The target is holo-[acyl-carrier-protein] synthase, the enzyme that attaches a phosphopantetheine arm to acyl carrier protein.

Target sequence: MLIGVGTDIVQIPRIEKILNIYQELFAKKILALKELKQFTLLNKTNHATFLAKRFSAKEAVSKAFGVGIGRGINFKDITILNDNLGKPTVEISSHYTNKLAPFNIHLSLSDDYPICIAFAIIESNC

Starting minibinder, 73 residues: SDEEEAGLSPEERLARNLALVIAAADKMPEPLMTTMFFRDAEGIEEDPPELAKYTPEHQAAYREFMRVLKKMQ

The site on the target is mostly helical. It combines hydrophobic side chains, including I18, L25, F26, F55 and F75, with the aromatic Y22 and the basic R14, K17 and K29. The binder meets it chiefly through helix 2, supported by helices 1 and 4.

Every structure and outcome here reflects a computed view of the interface, not a laboratory measurement. Each step makes one replacement in the best design so far, called the reference.

Step 1 makes D26Q in binder helix 1, where the aspartate forms a salt bridge with target K29. The predicted hold on the target loosens greatly, and the reference stays. The variant cannot be placed on the target with confidence, but the likely cost is the charge: glutamine can hydrogen-bond to lysine but cannot form an ion pair.

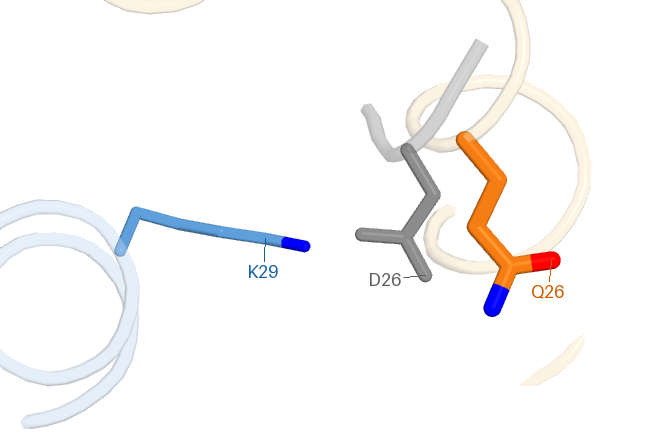
D26Q laid onto the earlier design's pose near target K29, with the old side chain gray, the new one orange and the target residue blue. Here and below, any dashes link polar atoms that lie close in one sampled model; only those that persist from model to model count as bonds in the text.

Step 2, F38V, alters a helix 2 ring that rests against target R14, I15, I18 and F55. Predicted binding is sharply reduced, so F38 stays. No reliable binding arrangement emerges; valine is probably too short to cover this patch.

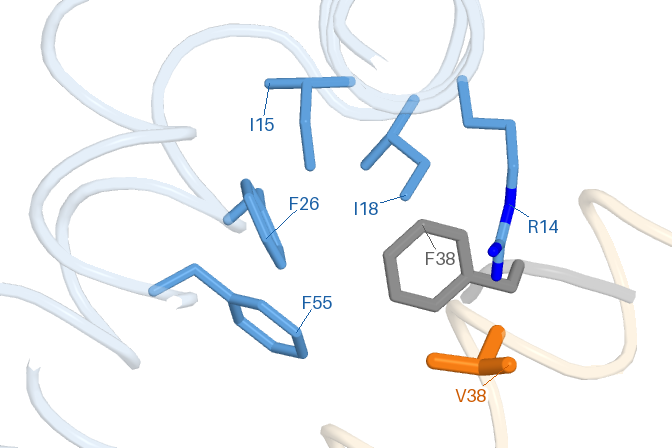
F38V with target R14, I15, I18, F26 and F55.

Step 3 makes I22D in helix 1, where isoleucine touches target L25. Checked in silico, this looks like a large upgrade, and it becomes the reference. Binder D22 still touches L25 and adds a salt bridge and a backbone hydrogen bond to target K29, suggesting that more negative charge suits this lysine. Elsewhere, binder L18 gains target Y22 and Q23, and binder T34 gains target F26, while binder M33 loses target F75.

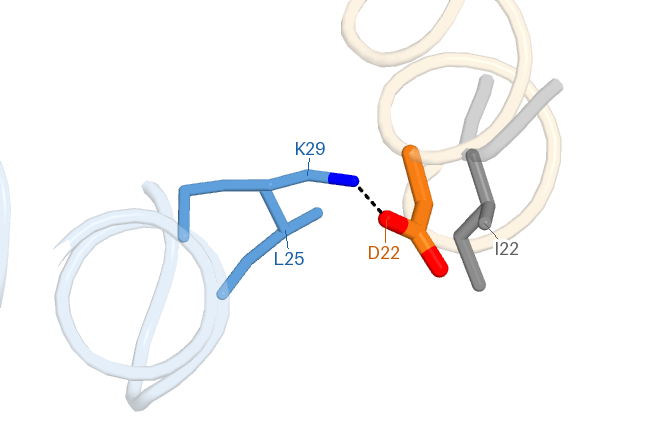
I22D with target L25 and K29.

Step 4, M33L, changes a helix 2 methionine lying against target K29. The replacement seems strongly unfavorable to modelled binding and is dropped. Leucine still meets K29 and binder F65 gains target Y22, but binder L18, V21 and T34 lose target L25, Y22 and F26, respectively. A branched side chain may disturb how the helices sit.

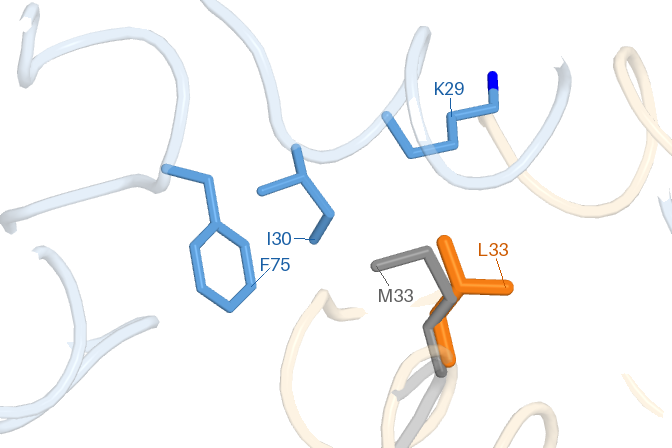
M33L with target K29, I30 and F75.

Step 5, F38Y, adds a hydroxyl to the binder ring that now contacts target R14, I15, I18, F26 and F55. Predicted affinity falls steeply, and the reference stands. Tyrosine keeps only R14, plausibly because its polar tip is hard to accommodate among the hydrophobic residues.

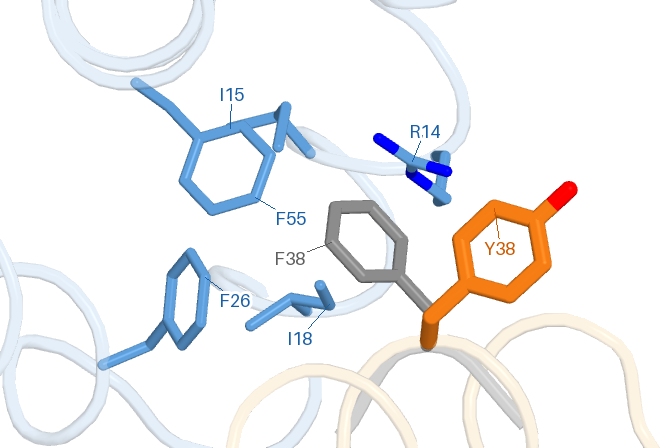
F38Y with target R14, I15, I18, F26 and F55.

Step 6, M33V, returns to the binder methionine beside target K29. The computed hold loosens markedly, so M33 stays. Valine makes no lasting target contact, and binder D22 loses its backbone hydrogen bond to K29. Together with leucine, this suggests that the position needs methionine's long, flexible, unbranched shape.

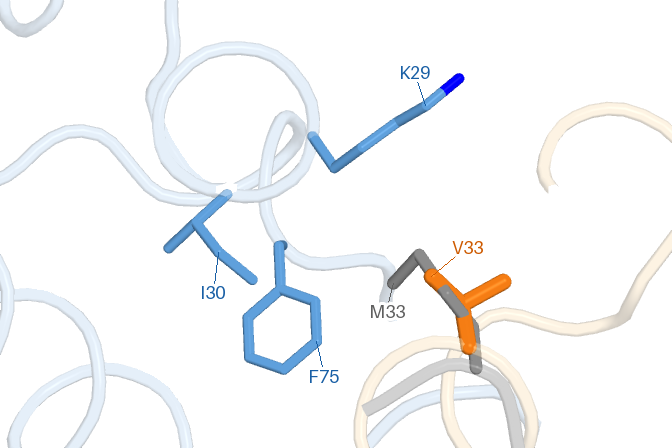
M33V with target K29, I30 and F75.

Step 7 makes E42I in helix 2, where glutamate forms salt bridges with target R14 and K17. Predicted binding is, tentatively, unchanged, and E42 remains. Isoleucine leans against R14, so either the ion pairs contribute little or nonpolar contact makes up for them.

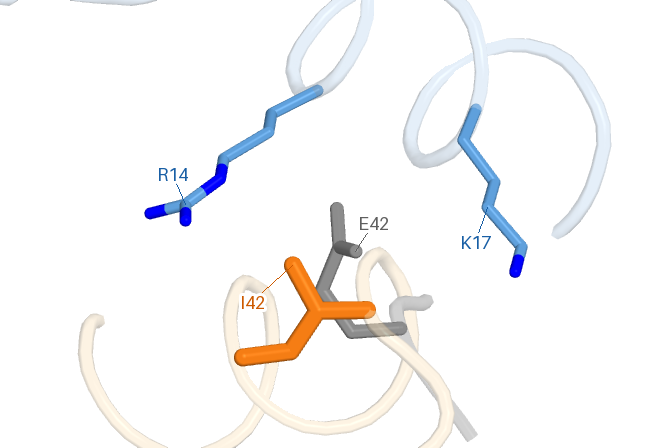
E42I with target R14 and K17.

Step 8, D40A, replaces a helix 2 aspartate that hydrogen-bonds to target Y22. In silico it looks like a wash, and the reference stays. Alanine only grazes Y22, while binder F65 gains contact with that ring. The aspartate's hydrogen bond appears dispensable.

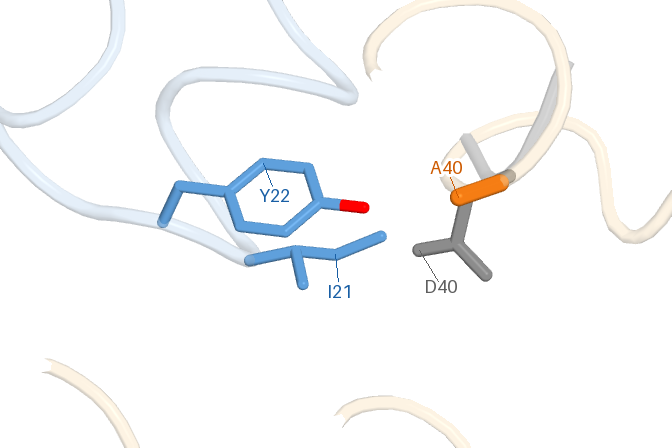
D40A with target I21 and Y22.

Step 9 makes L69S in helix 4, where leucine rests on target Y22. The replacement seems favorable to predicted binding and joins the reference. Serine hydrogen-bonds to Y22, and binder F65 and M72 also close against the ring, although binder L18 and T34 lose some contacts. The smaller side chain may let helix 4 settle closer while giving the tyrosine a polar partner.

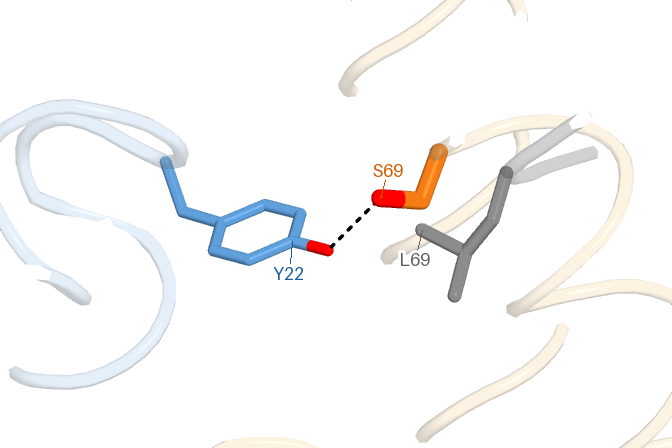
L69S with target Y22.

Step 10, L14N, changes a helix 1 leucine that only brushes target Q23. Computed affinity stays level, and L14 is retained. Asparagine brushes Q23 just as lightly, consistent with a peripheral position.

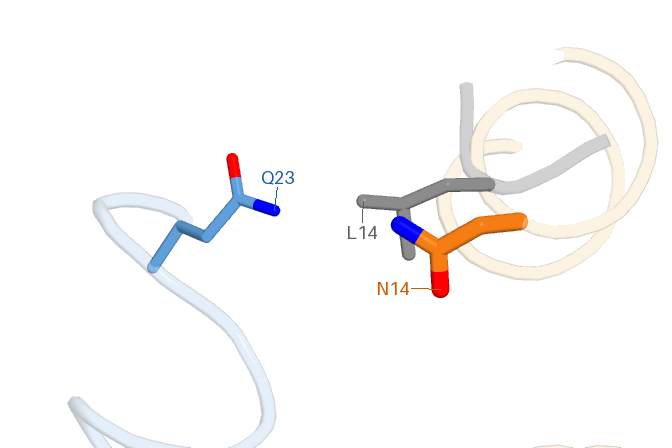
L14N with target Q23.

Step 11, D40G, removes the binder aspartate that still hydrogen-bonds to target Y22. The predicted hold tightens, and this variant becomes the reference. Glycine scarcely touches Y22, but binder L18 regains target Q23 and L25, and target F26 now meets binder M33 instead of F38. With binder S69 serving the tyrosine, shedding the aspartate may ease the fit. The earlier alanine variant lacked S69, so the comparison does not establish a special role for glycine.

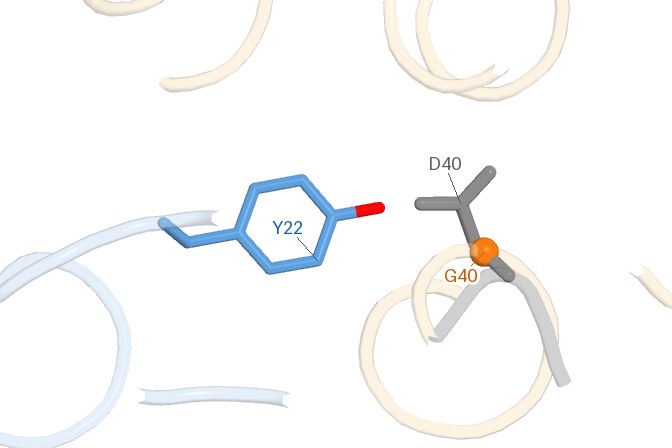
D40G with target Y22.

Step 12 makes P31H in helix 2, where proline sits against G70 in a target loop. Modelled binding appears unchanged, and P31 stays. Histidine only skims target I69, suggesting that the proline's contact matters little.

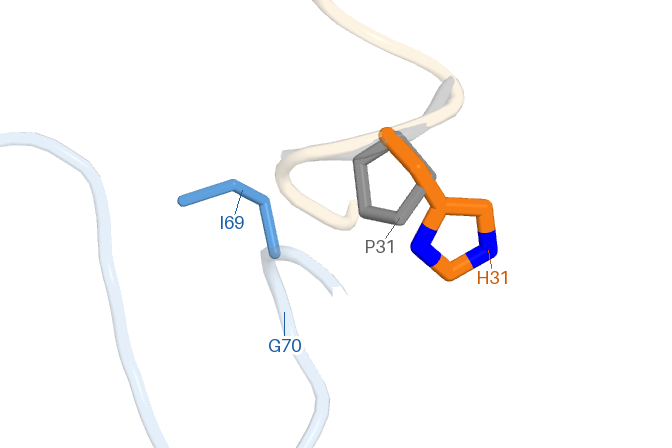
P31H with target I69 and G70.

Step 13, F38I, replaces the binder ring lying against target R14, I15, I18 and F55. In silico the result looks about even, and F38 is kept. Isoleucine contacts only R14, as tyrosine did, so the contacts do not explain the tolerance. Being larger than valine and less polar than tyrosine may help, but the reference has also changed since those steps.

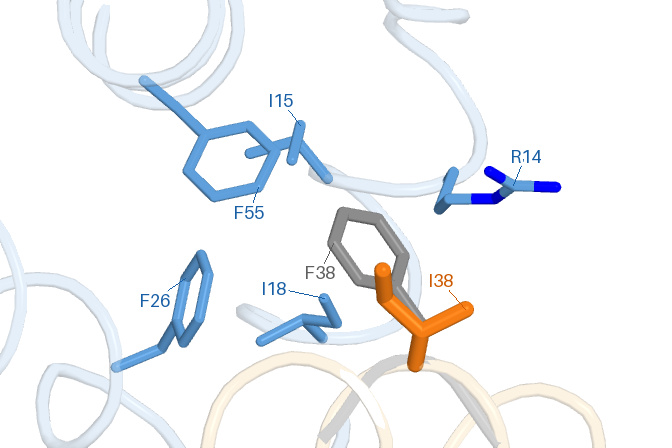
F38I with target R14, I15, I18, F26 and F55.

Step 14 makes H58Q in helix 4, where histidine has no persistent target contact. The replacement seems inconsequential for predicted binding and is not carried forward. Glutamine likewise lies away from the target, which probably accounts for the result.

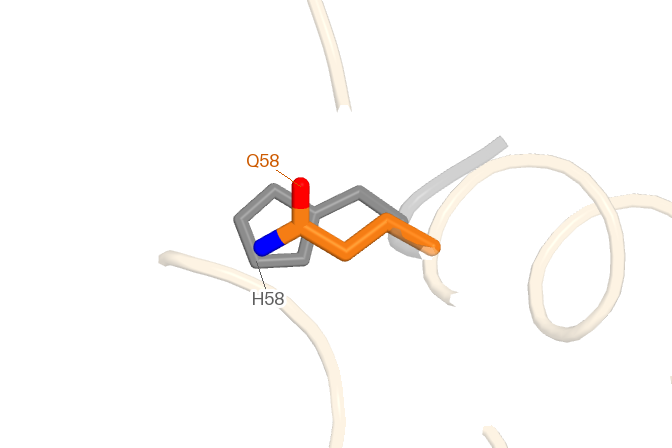
H58Q, with no target residue close enough to draw.

Step 15, E42D, shortens the binder acid now paired with target R14. Predicted affinity stays level, and the reference stands. Aspartate forms salt bridges with target R14 and K17, again suggesting that ion pairs here add little, perhaps because water competes for them.

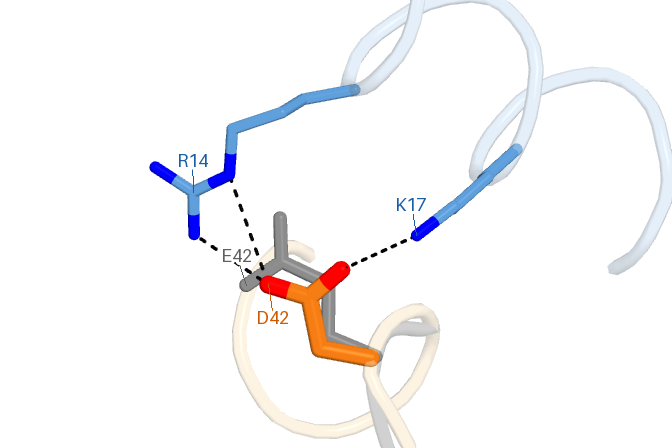
E42D with target R14 and K17.

Step 16, G40A, adds a methyl group where the binder's glycine hardly reaches target Y22. The computed hold is essentially unchanged, and G40 stays. Alanine also just grazes Y22, and binder F37 loses target K29 without evident cost. Either small residue appears to fit.

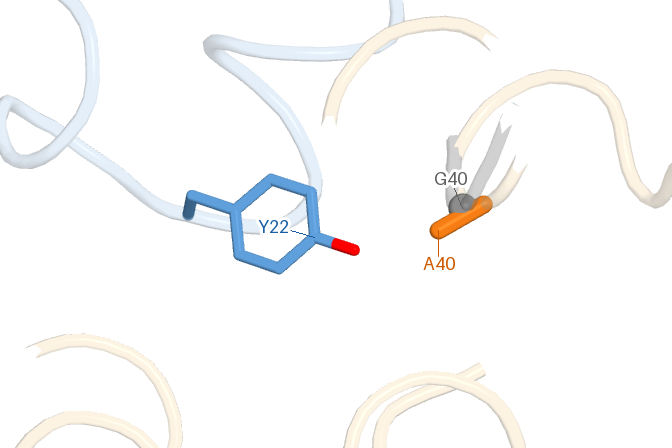
G40A with target Y22.

The best design of the series carries I22D, D40G and L69S. It ranks far above the start in predicted binding, and its interface is modelled with confidence.

Final sequence: SDEEEAGLSPEERLARNLALVDAAADKMPEPLMTTMFFRGAEGIEEDPPELAKYTPEHQAAYREFMRVSKKMQ

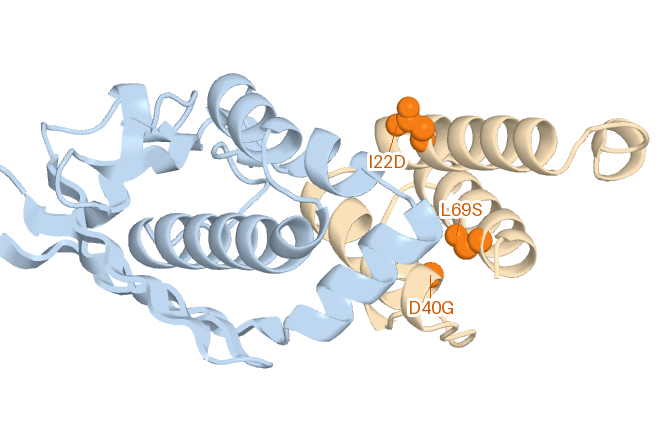
The final complex, with the target pale blue, the binder pale orange and the side chains that differ from the start as orange spheres.

Against this target, the predictions favor a largely nonpolar helix 2 face, with binder M33, T34, F37 and F38 covering target I18, F26, F55 and F75. Binder position 33 prefers methionine to branched leucine or valine. Position 38 favors a sizeable hydrophobic side chain: phenylalanine, or isoleucine in the improved background, rather than valine or tyrosine. The case for T34 and F37 rests on contacts alone, since neither is varied.

Around that face, the predictions favor aspartates at binder positions 22 and 26 to pair with target K29, whereas charge at position 42 appears optional. Target Y22 is best served by a small hydrogen-bonding residue at binder position 69, together with glycine or alanine at 40. The changes to avoid are those that remove negative charge near target K29, add branching at binder position 33, or make position 38 too short or too polar.